# Edits to a minibinder for an Acinetobacter Lrp/AsnC regulator

The target is an Lrp/AsnC family transcriptional regulator from Acinetobacter.

Target sequence: MQSKDLDAFDLKILKLVQNNSKISQEDIGKYVNLSTAAVNRRLKKLHDIGAIESYITVINPNFLSYTITIITTVKVINEQIELLENLRHKFANCKQVQQSYYVTGEWDFVLIILVKSMEEYTELADELFFKDKNISKFQSLIAMKKDKISLLTPIDI

Starting binder sequence: DKDNAELYIKVKDGILTMILKFNGKEFIITVPADDERTLKLAFELVISIIEHLKKNYSGDLKVTVKIEIEEN

Predicted starting complex, target first:
């Protein structure tokens, strides 16, 4: 990490933009008592140092028929680093895998998977797991309720 | 063996576990045994997987089922 400390203005700006990315720089300036030019400079800094990683739009998956969320844990056969990196890459590049984690404990991976149907999940499980020679077992947890889906980072001011 | 699968169904301590063994791999799903909605989804998924395996690996797939129900 670059040797950058976030000051109080930076934290207030981050809180505003994380809550509403469409907020104008002029309005940010009004809220935090900075000129629009100073806000622009600070946002550029926050992006350049990586404090702001990206901007995304969150879509309600139900409108695209992705009504099923499955949390899948995966156990590999061979833990050689190169083989694990191949799996990490495969999971990261699968469009239905919304999140992929290489984890500690009994399981090696935890995947958050969005599908339109159990048939789609079955086809995906075949491609990702049954056809992969390095997969020993996988467990599916069907999400019955999605009470909180958030990428927000807590910001204490 | 692509022609054979084993489905193990266990109910213990209020939990239903299904383990499908096929081609040297295990698929596992665990749900509360007393929740009709999750039971339906779990069986739907297992059946969907079995039908997929029959269609894509062996049209004559044989599934051996073992059921174990435990109390306390």
């Amino acid at each position: 990490m670059q040797s950058k400390d976030l000051d109080a203005f930076d934290l207030k700006i981050l809180k505003l933009v994380q809550n509403n990315s469409k907020i104008s720089q002029e309005d940010i300036g009004k809220y935090v008592n900075l000129s629009t030019a100073a806000v622009n400079r600070r946002l550029k800094k926050l992006h350049d140092i990586g404090a702001i990683e990206s901007y995304i739009t969150v879509i309600n998956p139900n409108f695209l028929s992705y009504t099923i969320t499955i949390i899948t844990t995966v156990k590999v056969i061979n833990e050689q680093i190169e083989l694990l990196e191949n799996l990490r890459h495969k999971f990261a590049n699968c469009k239905q895998v919304q999140q992929s984690y290489y984890v500690t404990g009994e399981w090696d991976f935890v995947l958050i998977i969005l599908v339109k149907s159990m048939e789609e999940y079955t086809e995906l499980a075949d491609e990702l797991f049954f056809k992969d020679k390095n997969i020993s077992k996988f467990q599916s947890l069907i999400a019955m309720k999605k009470d909180k889906i958030s990428l927000l980072t807590p910001i204490d001011i | 063996d692509k022609d054979n699968a084993e489905l193990y169904i266990k109910v213990k301590d209020g939990i239903l576990t299904m383990i499908l063994k096929f081609n040297g791999k295990e698929f596992i799903i665990t749900v509360p045994a007393d929740d009709e909605r999750t039971l339906k989804l779990a069986f739907e998924l297992v059946i969907s997987i079995i039908e997929h395996l029959k269609k894509n690996y062996s049209g004559d797939l044989k599934v051996t089922v073992k059921i174990e129900i435990e109390e306390n």

Every structure and binding outcome here comes from prediction, and none has been measured.

## 1. Glu44 to Tyr and Ile49 to Lys

This mutant versus the parent sequence, in predicted binding: a large advantage to the parent. Both edits lie in the binder's helix, where Glu44 has no steady partner and Ile49 rests against target Thr122 and Phe130. The mutant cannot be placed reliably on the target. A charge in that largely nonpolar contact is a plausible cause, though the tyrosine may contribute.

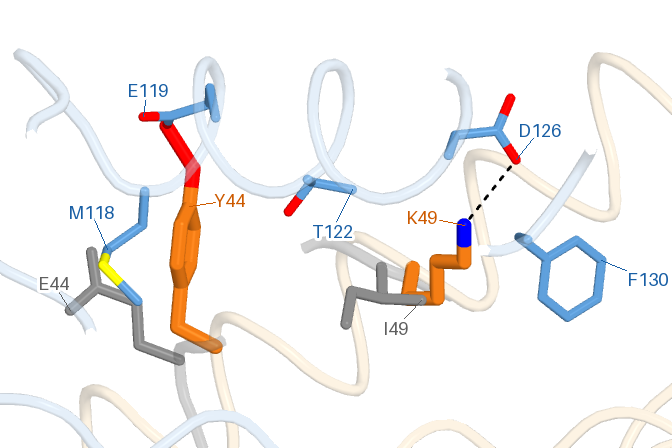
Ile49 to Lys and Glu44 to Tyr near target Met118, Thr122 and Phe130, with old side chains gray, new ones orange and target residues blue. These views use one predicted model apiece and draw its polar contacts as dashes; the text follows the consensus of the predictions, so the two can differ.

## 2. Lys25 to Met and Ile49 to Glu

Grafting these edits onto the parent sequence greatly loosens its predicted grip. Lys25, on the binder's third strand, lies against target Phe130 and hydrogen-bonds to the backbone of Asp132 and Ile135. Methionine offers nonpolar contact with Phe130, Ile135 and Phe138 but cannot donate those bonds. Glu49 loses Phe130 and only grazes Thr122, while binder Glu44 comes near the like charge of target Glu119. Either edit could be costly.

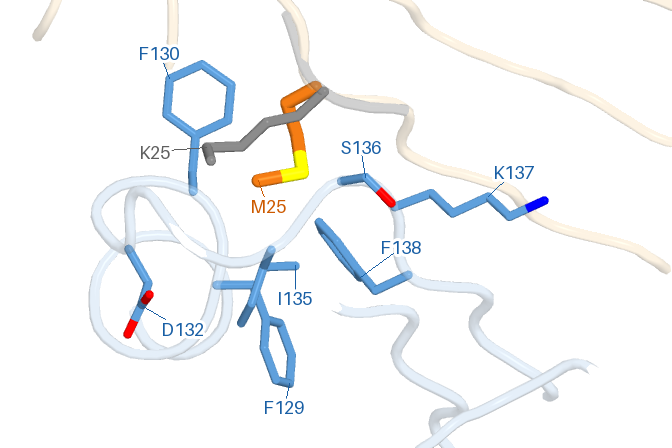
Lys25 to Met beside target Phe130, Asp132, Ile135 and Phe138.

## 3. Phe27 to Arg and Leu45 to Ile

Relative to the parent sequence, these edits make a much poorer predicted binder. In the parent, Phe27 on the third strand meets target Phe138 and Ser140, and Leu45 in the helix meets Met118 and Tyr121. The mutant has no dependable bound structure. Arginine may be hard to bury here, and β-branched isoleucine suits a helix less well than leucine.

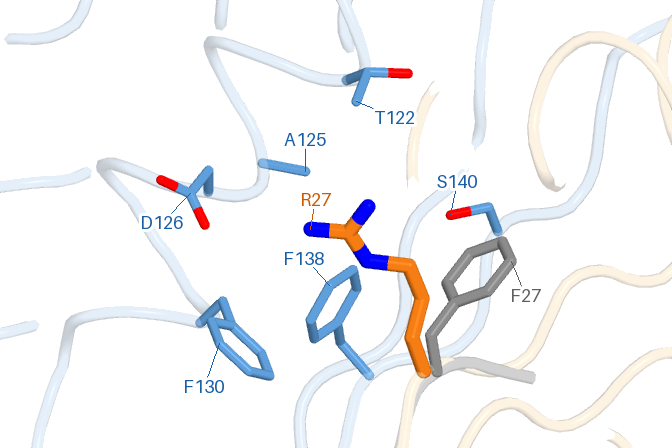
Phe27 to Arg with target Phe130, Phe138 and Ser140.

## 4. Lys25 to Gln and Glu26 to Pro

Here Lys25 to Gln and Glu26 to Pro are examined. Predicted binding is sharply diminished, and the mutant's position on the target is uncertain. The backbone of Glu26 normally pairs with target Ser136 and Phe138, joining the strands of the two proteins. Proline lacks the amide hydrogen that such pairing needs, and glutamine removes the charge at position 25, so both edits are suspect.

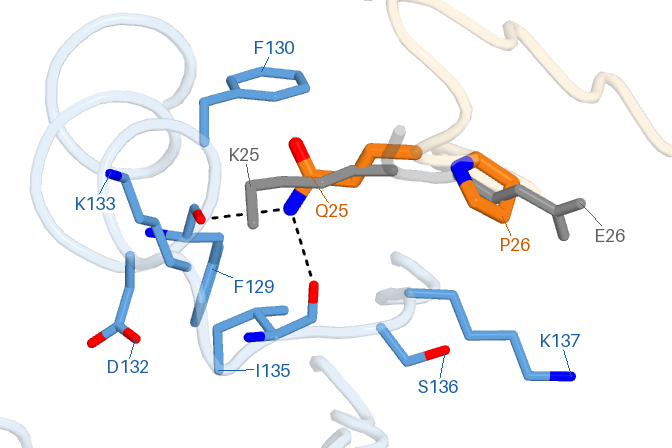
Lys25 to Gln and Glu26 to Pro near target Asp132, Ile135, Ser136 and Lys137.

## 5. Phe27 to Ile and Glu44 to Trp

This mutant versus the parent sequence: the predicted advantage goes to the parent. Ile27 keeps target Phe138 and trades Ser140 for Phe130, while Trp44 finds no lasting partner. Binder Tyr57 gains Phe130, but Ile49 loses it and Ile29 loses target Ile142. The branched side chain at 27 may disturb its neighbours' fit.

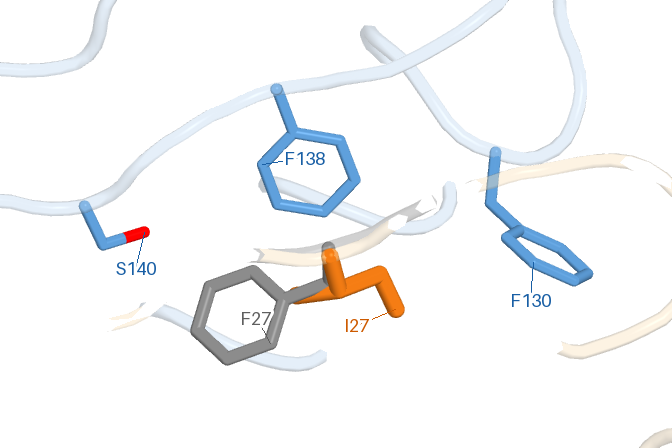
Phe27 to Ile with target Phe130, Phe138 and Ser140.

## 6. Phe22 to Trp and Ser48 to Asn

Grafting these edits onto the parent sequence improves its predicted grip. On the second strand, Trp22 keeps the contact with target Phe130 and offers a broader ring. In the helix, Asn48 lies against target Thr122, to which serine was hydrogen-bonded. Binder Pro32 and Asp35 gain Met144 as Thr38 loses it, and Ile49 and His52 let go of Thr122 and Glu123 respectively. The larger ring may help, but neither edit is tested alone. This mutant becomes the parent sequence.

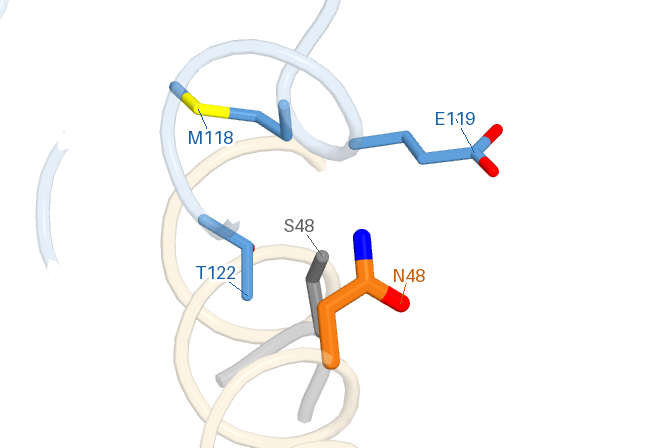
Ser48 to Asn near target Met118, Glu119 and Thr122.

## 7. Glu26 to Trp and Ile28 to Leu

Relative to the parent sequence, this mutant is a poorer predicted binder. Both positions keep their backbone pairing, 26 with target Ser136 and Phe138, and 28 with Phe138 and Ser140. Trp26 still touches Lys137, which Leu28 now reaches in addition to Gln139. The contacts do not explain the decline, though losing an acid beside Lys137, or isoleucine's preference for strands, might matter.

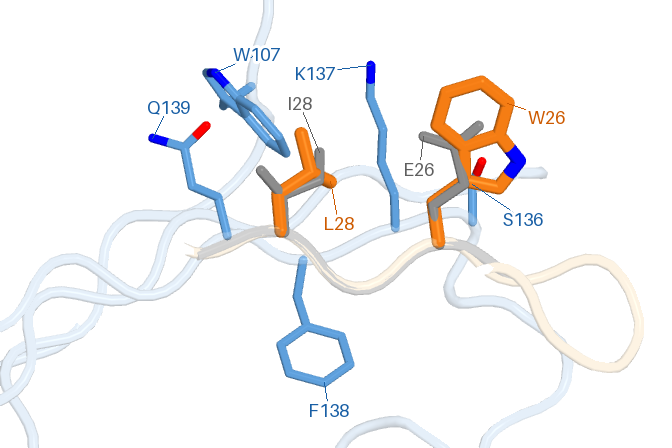
Ile28 to Leu and Glu26 to Trp along target Ser136, Lys137, Phe138 and Gln139.

## 8. Ile29 to Tyr and Thr38 to Ile

Here Ile29 to Tyr and Thr38 to Ile are examined. Predicted binding is greatly diminished. Tyr29, on the third strand, adds target Ser140 to the existing Ile142 contact, and position 38 in the helix switches from Ile142 to Met144. Binder Leu41 loses Ile142 and Glu44 loses Met118, suggesting that the added bulk nudges the helix out of place.

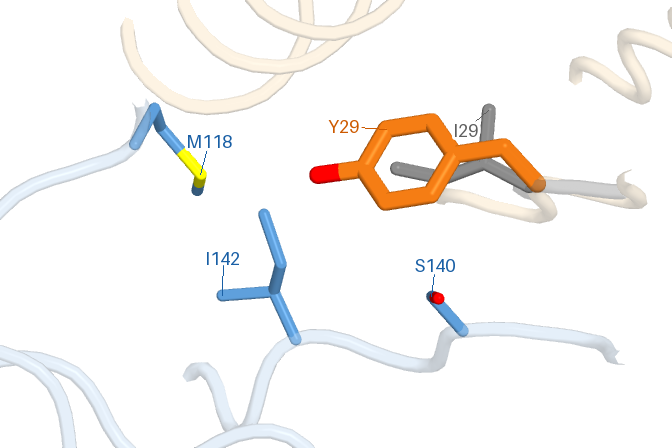
Ile29 to Tyr with target Met118, Ser140 and Ile142.

## 9. Phe27 to Leu and Leu41 to Ala

This mutant versus the parent sequence: advantage to the parent in predicted binding. Leu27 keeps target Phe138 but loses Ser140. In the helix, Leu41 lies against Met118 and Ile142, which alanine hardly reaches. Binder Ile29 also loses Ile142. New contacts from Thr38 to target Met144 and from Ile49 to Thr122 apparently cannot offset the thinner hydrophobic cover.

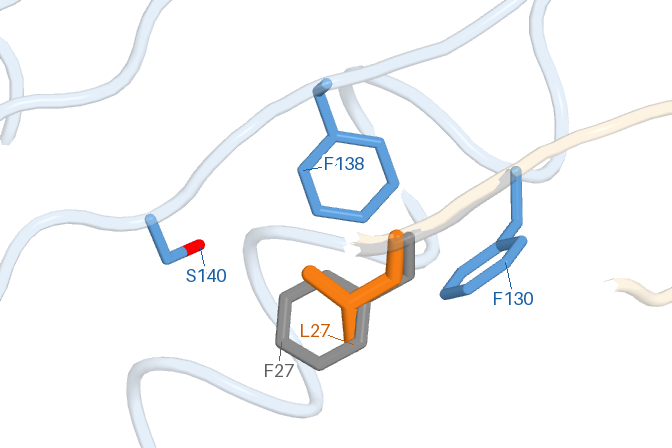
Phe27 to Leu with target Phe130, Phe138 and Ser140.

## 10. Trp22 to Tyr and Lys25 to Trp

Grafting these edits onto the parent sequence greatly weakens its predicted hold. Tyr22 makes no steady contact where tryptophan met target Phe130. Trp25 touches that ring but lacks lysine's bonds to the Asp132 and Ile135 backbone, and binder Tyr57 lies less closely against Asp126. An aromatic ring at 25 seems a poor replacement for what both positions supplied.

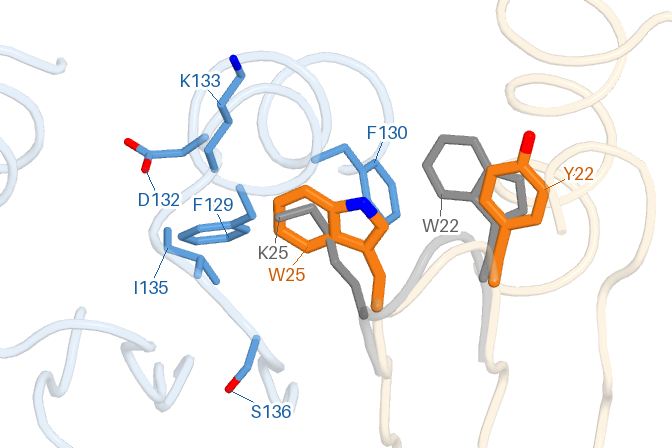
Lys25 to Trp and Trp22 to Tyr around target Phe130, Asp132 and Ile135.

## 11. Lys25 to Tyr and Glu44 to Met

Relative to the parent sequence, this mutant is a far poorer predicted binder. Met44 touches target Met118 just as glutamate does. Tyr25 stays against Phe130 and bonds to its backbone, but abandons Asp132 and Ile135. All four replacements of Lys25 accompany large losses. None comes alone, yet together they suggest that its flexible, charged tip particularly suits these backbone carbonyls.

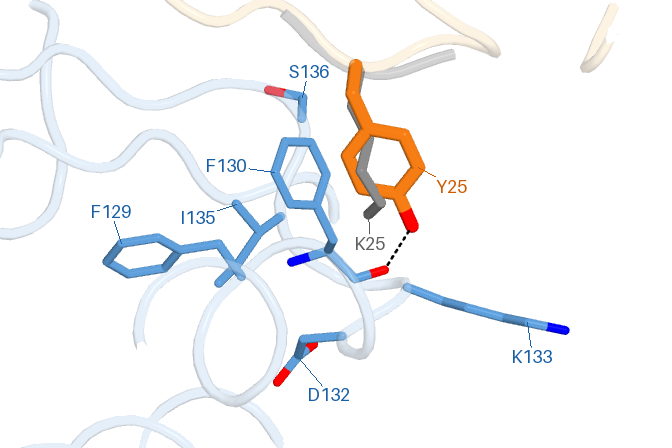
Lys25 to Tyr beside target Phe130, Asp132 and Ile135.

## 12. Phe27 to Ala and Ile49 to Met

Here Phe27 to Ala and Ile49 to Met are examined. Predicted binding is enhanced. Ala27 contacts target Phe130 and Phe138, giving up Ser140. Met49 reaches both rings, where isoleucine reached only Phe130. Binder Thr38 regains target Met144, while Ile29 loses Ile142. The edits may be complementary, with the small strand residue making room for a flexible, uncharged side chain from the helix. Both are carried into the new parent sequence.

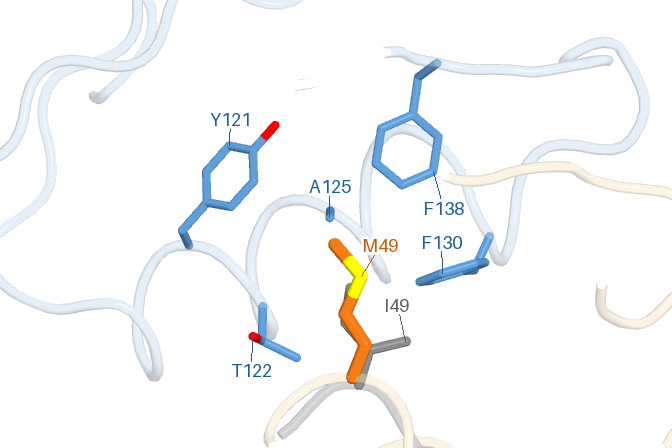
Ile49 to Met among target Thr122, Phe130 and Phe138.

## 13. Ile29 to Val and Thr30 to Val

This mutant versus the parent sequence, in predicted binding: a tie. Position 29 only brushes target Ser140 with either side chain. Val30 settles against Gln139, where threonine skimmed Gln139, Ser140 and Leu141. Both edits preserve β-branching, which probably suits this strand, and the parent is retained.

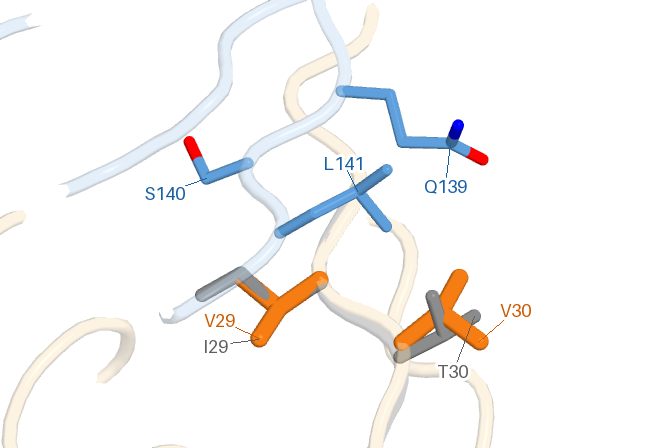
Thr30 to Val and Ile29 to Val beside target Gln139, Ser140 and Leu141.

## 14. Asn23 to Ala and Thr30 to Val

Grafting these edits onto the parent sequence leaves its predicted grip essentially unchanged. Position 23 sits in a loop, without a steady target partner before or after. Val30 again meets target Gln139 with no evident benefit, so an added contact need not improve a design. Neither edit is kept.

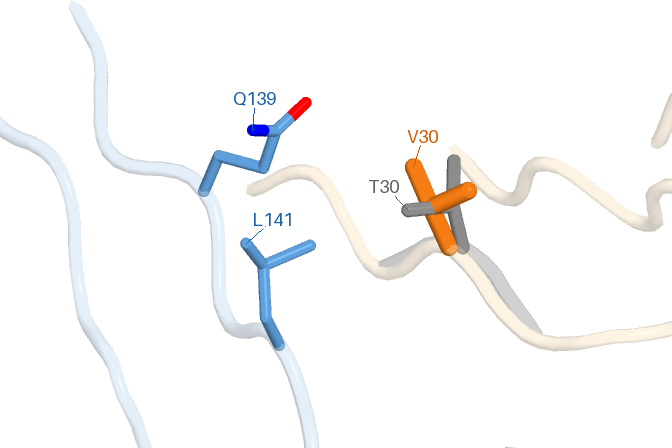
Thr30 to Val near target Gln139 and Leu141.

## 15. Glu26 to Ile and Leu53 to Ser

Relative to the parent sequence, these edits make a poorer predicted binder. Ile26 preserves the strand pairing and touches target Lys137. In the helix, Ser53 loses the contact leucine makes with Phe130. Binder Ala27 also loses Phe130 and Thr38 loses Met144, although Lys25 gains Phe129 and Ile29 gains Ile142. Uncovering Phe130 is a likely cost, and removing Glu26 may add to it.

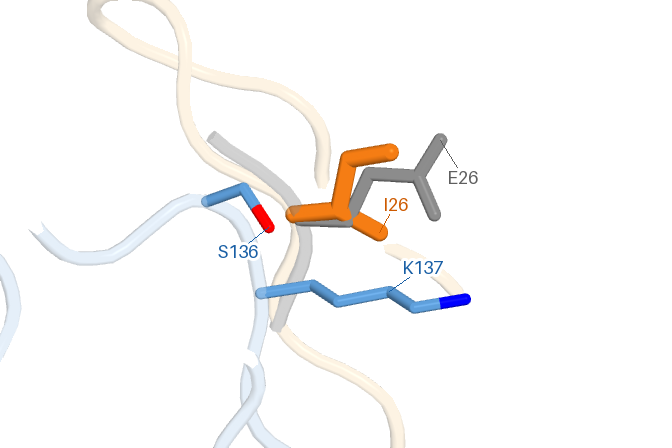
Glu26 to Ile beside target Ser136 and Lys137.

## 16. Ala27 to Leu and Ile29 to Ala

Here Ala27 to Leu and Ile29 to Ala are examined. Predicted binding falls steeply. Leu27 keeps target Phe130 and Phe138, but binder Met49 exchanges Phe138 for Thr122, and Leu53 loses Phe130. This fits the idea that Met49 needs room at position 27. Ala29 still skims Ser140, though its smaller size may weaken the binder's own structure.

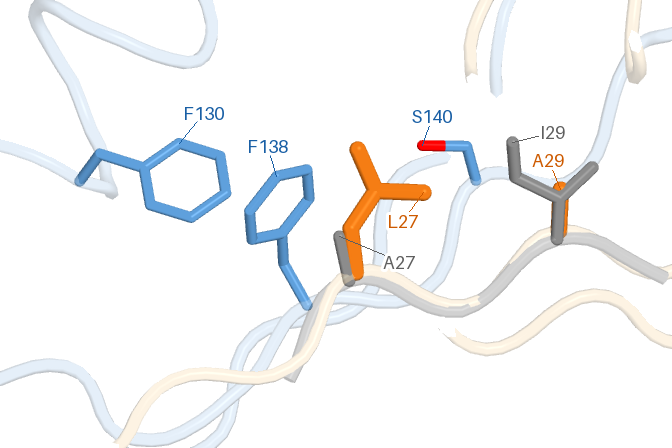
Ala27 to Leu and Ile29 to Ala with target Phe130, Phe138 and Ser140.

## 17. Ile29 to Val and Glu44 to Asp

This mutant versus the parent sequence: neither has a clear predicted advantage. Val29 again grazes target Ser140, and the shorter Asp44 loses Met118. Target Met144 exchanges binder Pro32 for Arg37 and Leu41, while Met49 gains Thr122. The contact made by Glu44 appears dispensable, and the parent stays.

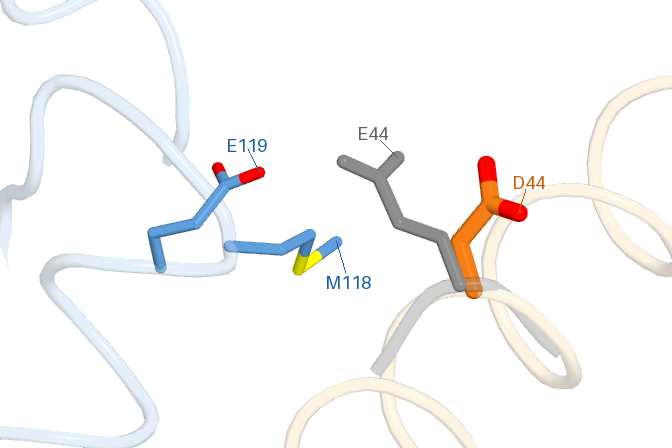
Glu44 to Asp near target Met118 and Glu119.

## 18. Asn48 to Ala and Tyr57 to Phe

Grafting these edits onto the parent sequence loosens its predicted grip considerably. Ala48 still touches target Thr122. Phe57, in the same helix, stays against Asp126 and adds Lys131, but lacks the hydroxyl that bonds tyrosine to Asp126. That lost bond is the most visible explanation, although the smaller side chain at 48 could share responsibility.

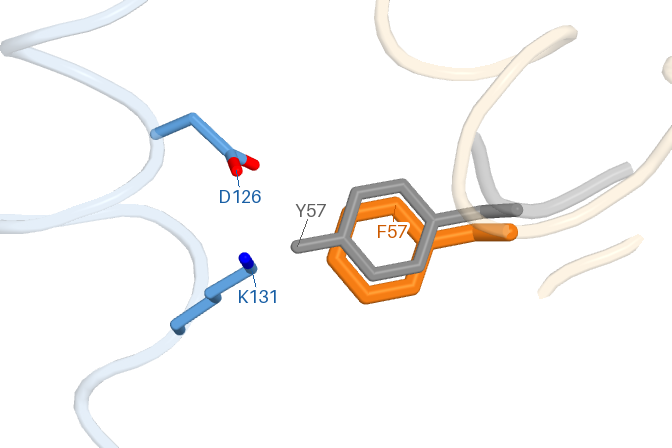
Tyr57 to Phe beside target Asp126 and Lys131.

## 19. Asp3 to Asn and Met18 to Gln

Relative to the parent sequence, this mutant is a roughly equivalent predicted binder. Neither position 3, in a loop, nor position 18, on the second strand, has a steady target contact before or after, which probably explains the tolerance. The parent is retained.

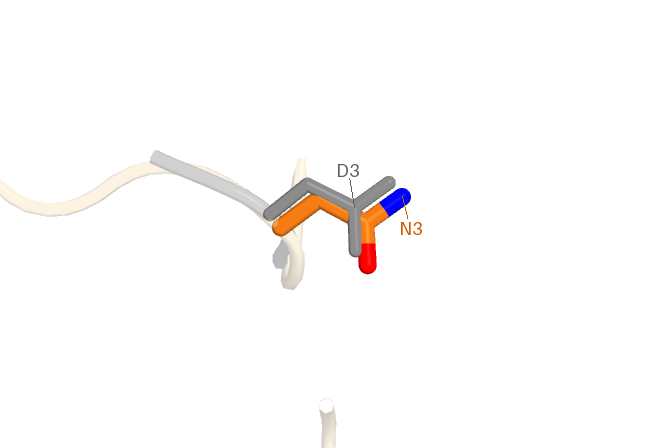
Asp3 to Asn, with no target residue close enough to be drawn.

## What the target asks of a binder

The best design is mutant 12, which carries Phe22 to Trp, Phe27 to Ala, Ser48 to Asn and Ile49 to Met. Its interface is confidently modelled, and it is predicted to bind better than the starting design.

Final binder sequence: DKDNAELYIKVKDGILTMILKWNGKEAIITVPADDERTLKLAFELVINMIEHLKKNYSGDLKVTVKIEIEEN

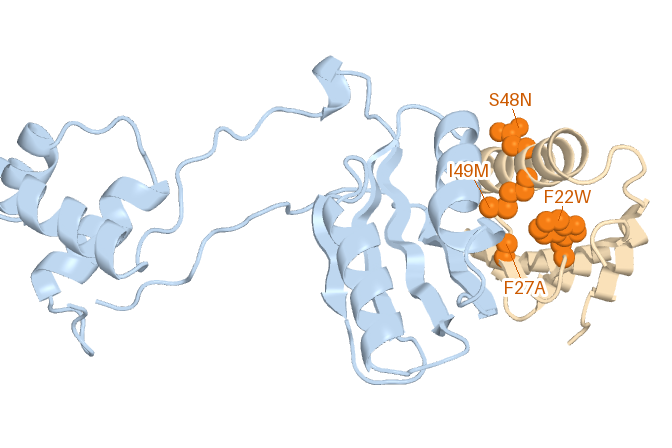
The final complex, with the target pale blue, the binder pale orange and side chains that differ from the start as orange spheres.

The predictions favor a binder that pairs the backbone of positions 26 and 28 with target Ser136, Phe138 and Ser140, and encloses Phe130 with Trp22, Ala27, Met49 and Leu53. A small residue at 27 with methionine at 49 also covers Phe138. Leucines at 41 and 45 suit the hydrophobic surface of target Met118, Tyr121 and Ile142, and Asn48 sits against Thr122.

They also favor keeping specific hydrogen-bond donors: Lys25 for the target backbone at Asp132 and Ile135, and Tyr57, alongside His52, for Asp126. Binder positions 3, 18, 23 and 30 tolerate the edits tried, as do valine at 29 and aspartate at 44.

Because all edits come in pairs, the cautions are inferences. The predictions argue against replacing Lys25 or Glu26, placing a charge at 27 or 49, crowding Met49 from position 27, putting tyrosine or alanine at 29, shrinking Leu41 or Leu53, and removing the hydroxyl of Tyr57.